# Shaping a minibinder for a B30.2/SPRY domain

The target, from a B30.2/SPRY domain-containing protein of Streblomastix strix: MLVGINSDNQYAYQEGLKIFHADKFGKSTVAFNPIISSGIVRFGGIFDQRSSFVSFMIGIADSSAIFGSDLDPYEGENEKKTVCYSQTGEISHIGGDIPGNSEIQENKTVSCEVNMSITPRTLTFFIDNQEQPLSVTNIPSSIRFWIFLFDKNSSFTISRFENTKQSSAKGIKGSRVFEWGTEWK

The starting minibinder, 69 residues long: MTFEQAARIAAEQLLPSYERRFGSASVVLRYNPDEDRYEIFIFAGGKVYRYVLREDKKGKLLLRRVRRR

Predicted starting complex, target first:
């Protein structure tokens, strides 16, 4: 079901549910089919790497986003077309990084839930099923999930891709909601 | 984490990509004592690309590009 799009990318490849980074350093964003335009969909998995060097992200993009080889997912026009969750616990869109989510630890599941069945549409993050306090509203009507790897021999194993009848996002005290398409502060 | 380690990461793992992309690039490395982390500034193509680098409690090196400033 999930098929990675990695056009002309020499740094990463997919085998089944696992995205492998080559034995060299290089920025690689792997976006996935299918495009998500309806329902409540959760995508997630586990990052893993074999060296002491950690640099990875997960997120969503407007379906029109095109990811270049050896570039960050938000490079150029993609800044306004992506939301990134960085390994250090920040989320970002236009304008900068917002701290507050948990760091993404290796061997812990990170996931994104998009709810395309409500207005406005939402994006919520989870670490080992724990809802994270930073979320996004008014996401595009048509999106892709993606992951980013940089370190040689790192990988991401997909452990979750499901369409559910009910959202897992319950809201948590002190949560903050950011709007797609605006500069975040 | 030592200044030498940070310099090796900047010079060997980040800078070459910018040199290939833009034909030339340079780097400035600073330690930020208030945040206990290194700051890496890469100058290429008329822009500044900023990274922060620190070591976590398990000895893993965390590298992140900073989108502001």
């Amino acid at each position: 079901m999930l098929v990675g799009i990695n056009s002309d990318n020499q740094y990463a490849y997919q085998e089944g549910l696992k995205i492998f980074h080559a034995d060299k350093f290089g920025k690689s964003t792997v976006a996935f089919n299918p495009i998500i335009s309806s329902g409540i969909v959760r995508f997630g998995g586990i990052f893993d790497q074999r060296s002491s060097f950690v640099s990875f992200m997960i997120g969503i993009a407007d379906s029109s986003a095109i990811f270049g080889s050896d570039l960050d997912p938000y490079e150029g026009e993609n800044e306004k077309k992506t939301v990134c969750y960085s390994q250090t616990g920040e989320i970002s869109h236009i304008g900068g990084d917002i701290p507050g989510n948990s760091e993404i630890q290796e061997n812990k599941t990170v996931s994104c839930e998009v709810n395309m069945s409500i207005t406005p549409r939402t994006l919520t993050f989870f670490i080992d099923n724990q809802e994270q306090p930073l979320s996004v509203t008014n996401i595009p009507s048509s999106i892709r999930f993606w992951i980013f790897l940089f370190d040689k021999n790192s990988s991401f194993t997909i452990s979750r891709f499901e369409n559910t009848k009910q959202s897992s996002a319950k809201g948590i005290k002190g949560s903050r909601v950011f709007e797609w398409g605006t500069e975040w502060k | 984490m030592t200044f030498e380690q940070a310099a090796r990461i900047a010079a060997e793992q980040l800078l070459p990509s910018y040199e290939r992309r833009f034909g030339s690039a340079s780097v400035v490395l600073r330690y930020n004592p208030d945040e206990d982390r290194y700051e890496i500034f890469i100058f290429a193509g008329g822009k500044v690309y900023r990274y922060v680098l620190r070591e976590d409690k398990k000895g893993k090196l965390l590298l992140r590009r900073v989108r502001r400033r």

The target site consists mostly of loops, with an aromatic patch (F25, F53, F150) and many acidic residues (including D70, D72, E75, E79, E90 and D97). The binder meets it chiefly with helix 1, strand 4 and the loop that follows.

All structures and effects here come from computational prediction, not measurement. Each variant makes substitutions in the template, the best binder so far, and is compared with it.

## 1. What does R to L at position 68 do?

Computed binding goes down. In the binder's last loop, R68 rests against target G95, whereas leucine finds no lasting partner. Binder R67 also stops packing against target S92. The template keeps R68.

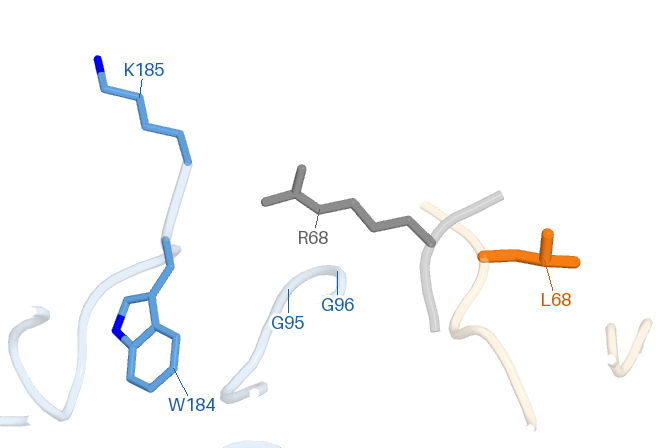
R to L at position 68 near target G95, G96, W184 and K185, with the old side chain gray, the new one orange and target residues blue. In every panel, a dashed line is a polar contact in that particular model; the text follows the consensus of the predictions, so the two can differ.

## 2. What about Q to M at position 13 with R to Q at position 54?

Predicted binding is about the same, and neither is kept. On helix 1, M13 extends glutamine's contact with target F25 to F53 and F150. On strand 3, Q54 loses arginine's salt bridge to target E103. A gain and a loss may cancel, or both may matter little.

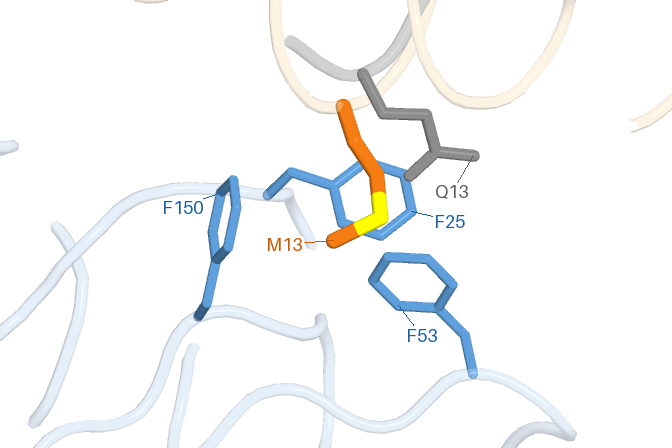
Q to M at position 13, with target F25, F53 and F150.

## 3. How does I to V at position 9 fare?

Computed binding holds steady. Both side chains reach target F53 from helix 1, so isoleucine's extra carbon seems dispensable. The template stays as it is.

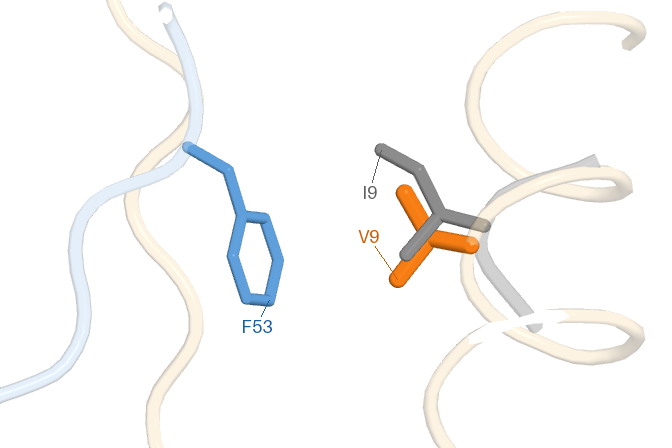
I to V at position 9, with target F53.

## 4. What follows from R to K at position 65?

This is predicted to weaken binding greatly. From strand 4, R65 forms salt bridges with target D72 and E75 and lies against Y74. The lysine variant cannot be placed reliably on the target. Charge alone seems insufficient: arginine's broad, flat tip may be needed to span both acids beside the ring. R65 stays.

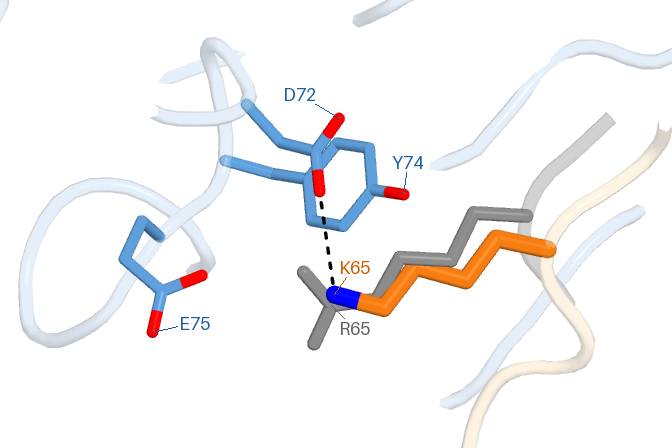
R to K at position 65, with target D72, Y74 and E75.

## 5. What do Q to Y at position 13 and K to R at position 60 do together?

Computed binding goes up, and both enter the template. Y13 touches target F53 as well as F25. On strand 4, R60 keeps lysine's contact with target V54 but, in this model, loses those with S51, S52 and E106. Added aromatic packing is a plausible cause, though neither substitution can be credited alone.

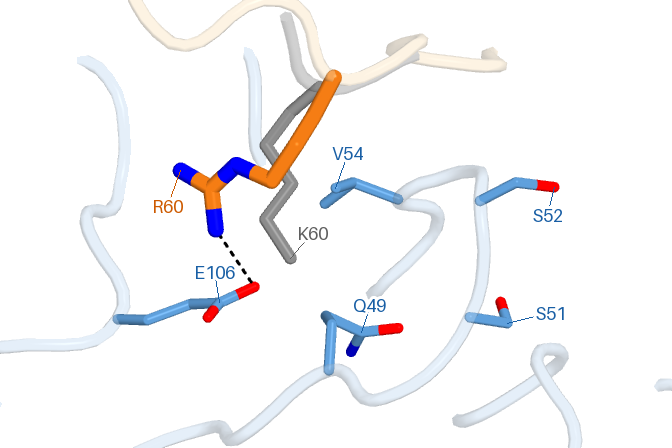
K to R at position 60, with target Q49, S51, S52, V54 and E106.

## 6. What is the effect of R to K at position 64?

It is predicted to strengthen binding, and K64 is carried forward. This strand 4 lysine preserves the salt bridges to target E90 and D97, and trades a hydrogen bond to T88 for packing against S86 and T88. The slimmer side chain may fit more easily in this template.

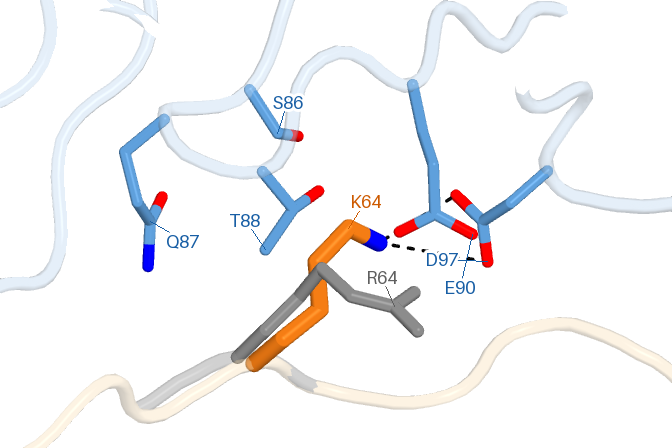
R to K at position 64, with target S86, Q87, T88, E90 and D97.

## 7. What about Y to L at position 51 with R to Y at position 67?

Computed binding goes down sharply, leaving no trustworthy bound arrangement, and neither is kept. On strand 3, Y51 hydrogen-bonds to target K27, which a leucine side chain cannot do. Loop residue R67 pairs with target E79 and contacts Y74, S92, H93 and D97; tyrosine lacks its charge. Either substitution, or both, could be responsible.

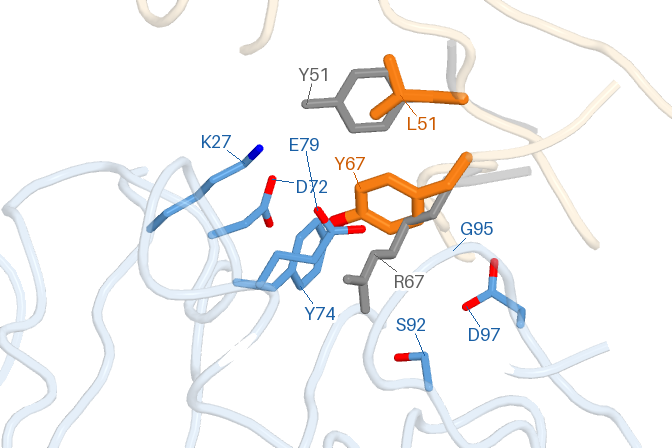
Y to L at position 51 and R to Y at position 67, laid onto the template's pose, with target K27, Y74, E79, S92 and D97.

## 8. How does L to R at position 63 fare?

It is predicted to weaken binding severely. On strand 4, L63 nestles against target F53 and F150 while its backbone hydrogen-bonds to V54, S55 and Q87. The variant's placement is uncertain, but a long, charged side chain probably suits this oily spot poorly. L63 stays.

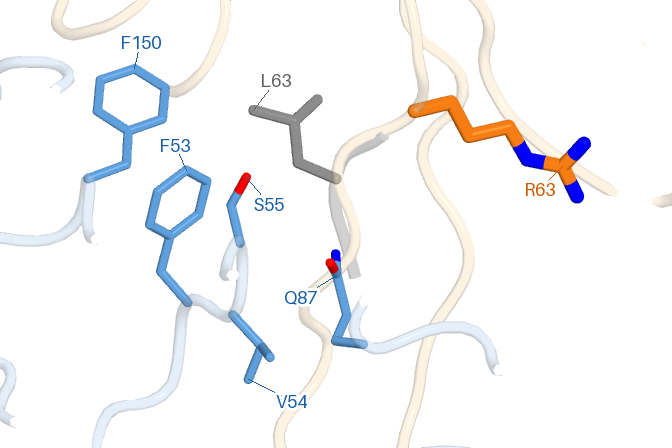
L to R at position 63, laid onto the template's pose, with target F53, V54, S55, Q87 and F150.

## 9. What does L to E at position 63 do?

Computed binding goes far down, so leucine remains. Glutamate contacts only target S55, giving up the aromatic packing and the backbone bonds to V54 and Q87. Binder S17 and R67 also lose their links to target D70 and E79, respectively. With both charges disfavored, this position appears to need a nonpolar side chain.

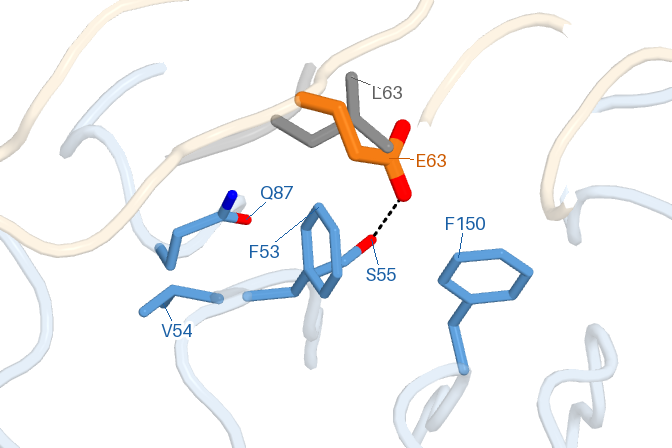
L to E at position 63, with target F53, V54, S55, Q87 and F150.

## 10. What follows from D to N at position 56?

Computed binding goes up, and N56 joins the template. On strand 3, aspartate has no stable target contact, and asparagine only grazes target E103. Removing a negative charge near that acid may ease repulsion. Helix 1 also gains contacts: E12 meets target F25, and binder Y13 touches target F150 and hydrogen-bonds to D151.

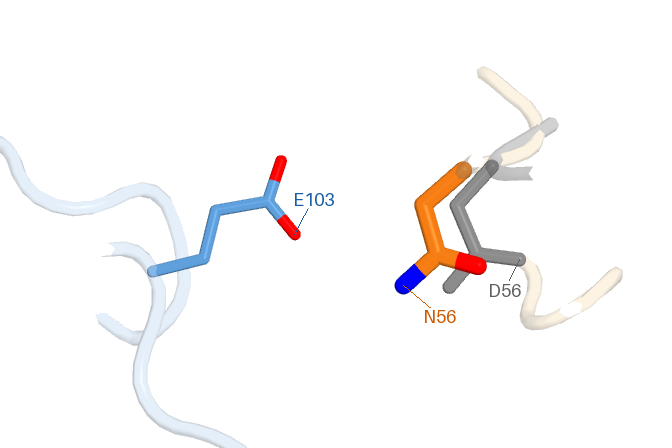
D to N at position 56, with target E103.

## 11. What is the effect of Y to L at position 13?

It is predicted to weaken binding, so Y13 stays. Leucine still touches target F25, F53 and F150 but loses D151 and K152, including the hydrogen bond. Binder E12 also leaves target F25. These losses may contribute, without showing that tyrosine is essential.

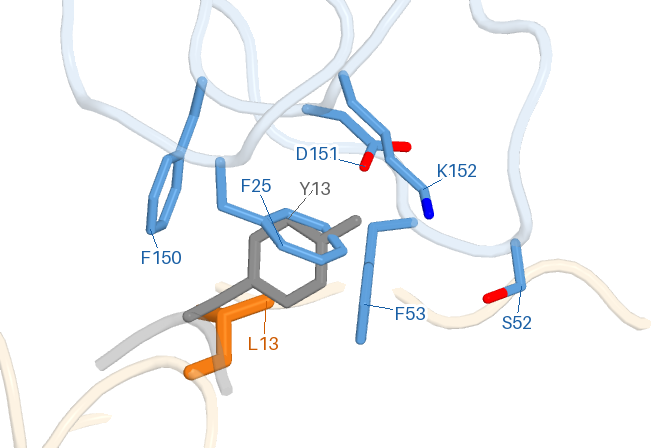
Y to L at position 13, with target F25, F53, F150, D151 and K152.

## 12. What does K to E at position 57 do?

Computed binding barely moves, and K57 stays. Neither residue makes a lasting target contact from this loop, which probably explains why reversing the charge is tolerated.

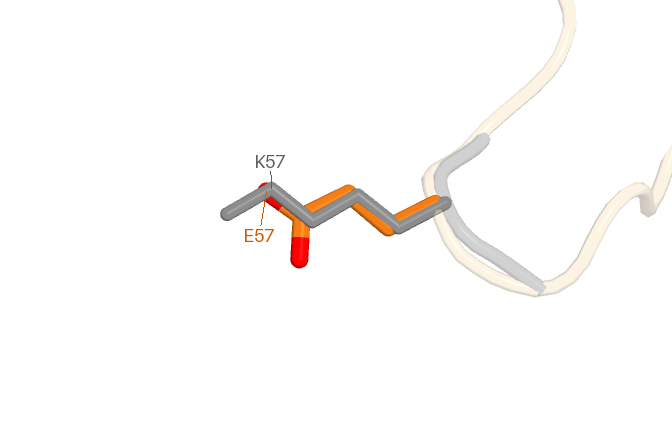
K to E at position 57, with no target residue close enough to draw.

## 13. What about L to R at position 62 with K to R at position 64?

The pair is predicted to weaken binding greatly and is dropped. On strand 4, R62 exchanges leucine's packing against target V54 for contact with T88 and a salt bridge to E103, which binder R54 loses. R64 gains a salt bridge to target E90 but no longer lies against S86 and T88. New charge pairs apparently fail to replace the lost contacts, though each substitution's share is unknown.

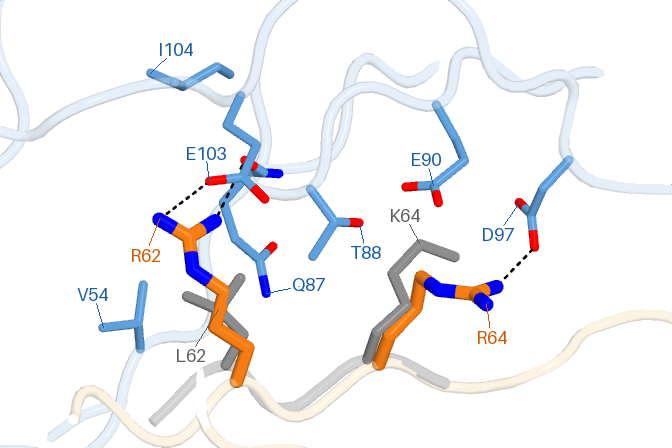
L to R at position 62 and K to R at position 64, with target V54, T88, E90, D97 and E103.

## 14. How does R to L at position 67 fare?

Predicted binding is essentially unchanged, and R67 stays. Leucine gives up the salt bridge to target E79 and hydrogen bonds to S92 and H93. It retains contact with target Y74 and D97, including its backbone bond to D97, and adds G95. This packing, with new contacts from binder N56, R60 and L62, may compensate.

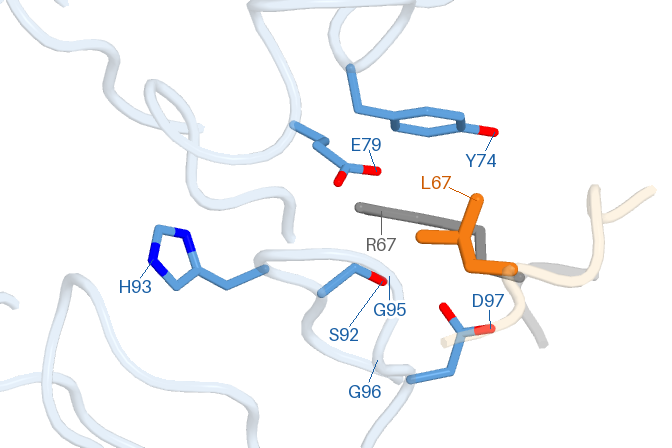
R to L at position 67, with target Y74, E79, S92, H93, G95 and D97.

## 15. What do Y to A at position 13 and K to R at position 64 do together?

Computed binding stays about level, and neither is adopted. A13 still touches the target's aromatic patch but loses D151 and K152. R64 trades packing against target S86 and T88 for a hydrogen bond to T88 and a salt bridge to E90. Variants 6 and 11 would suggest a decline, and the contacts do not explain its absence.

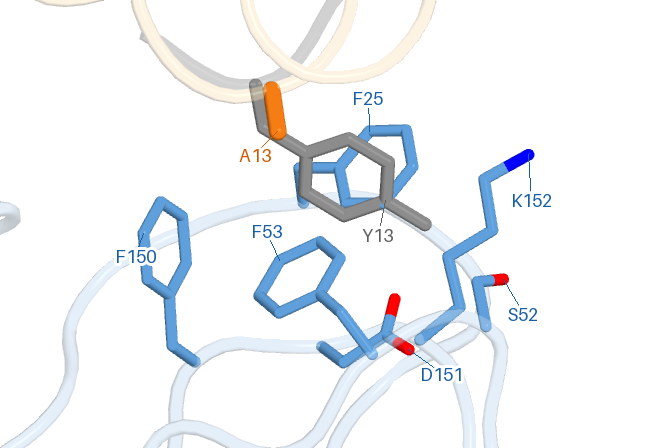
Y to A at position 13, with target F25, F53, F150, D151 and K152.

## 16. What about L to H at position 61 with L to W at position 63?

Computed binding goes down, so both leucines stay. These strand 4 positions keep their backbone bonds to target V54, but H61 loses target F53, and W63 loses target F150 and S55. Binder Y13 also parts from target D151, while binder Y18 and R20 gain hydrogen bonds. Histidine may be too polar, tryptophan too bulky, or both.

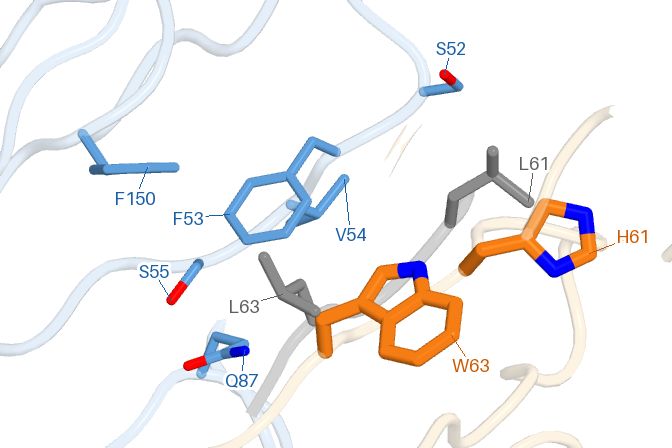
L to H at position 61 and L to W at position 63, with target F53, V54, S55, Q87 and F150.

## What this target wants from a binder

The best design is variant 10: MTFEQAARIAAEYLLPSYERRFGSASVVLRYNPDEDRYEIFIFAGGKVYRYVLRENKKGRLLLKRVRRR

It carries Y13, N56, R60 and K64. Its computed binding is far above that of the starting design, and its interface is predicted with confidence.

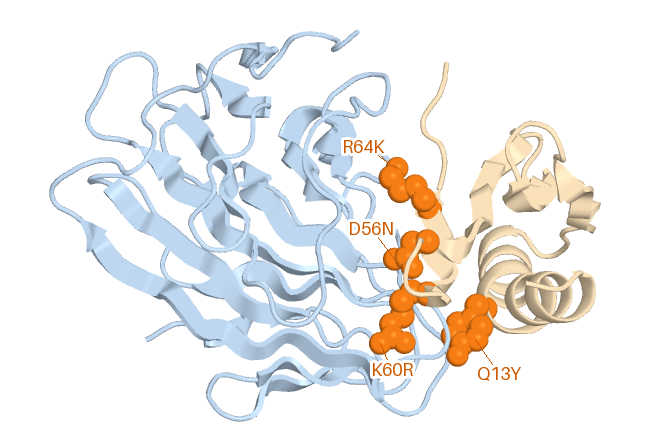
The final complex, with the target pale blue, the binder pale orange and side chains that differ from the start as orange spheres.

The predictions favor a binder strand that pairs its backbone with target V54 and presents medium-sized nonpolar side chains, as L61, L62 and L63 do, to target F53, V54 and F150. Positive residues follow: arginine at position 65 for target D72 and E75 and, less firmly, lysine at position 64 near target E90 and D97.

Helix 1 covers the rest of the aromatic patch. Tyrosine outperforms leucine at binder position 13, although alanine is tolerated alongside R64. Binder position 56 favors neutral asparagine over aspartate, position 67 accepts arginine or leucine, and position 68 prefers arginine to leucine.

The predictions argue most strongly against a charge at binder position 63 or lysine at position 65. They also disfavor the pairs L51 with Y67, R62 with R64 and, less severely, H61 with W63.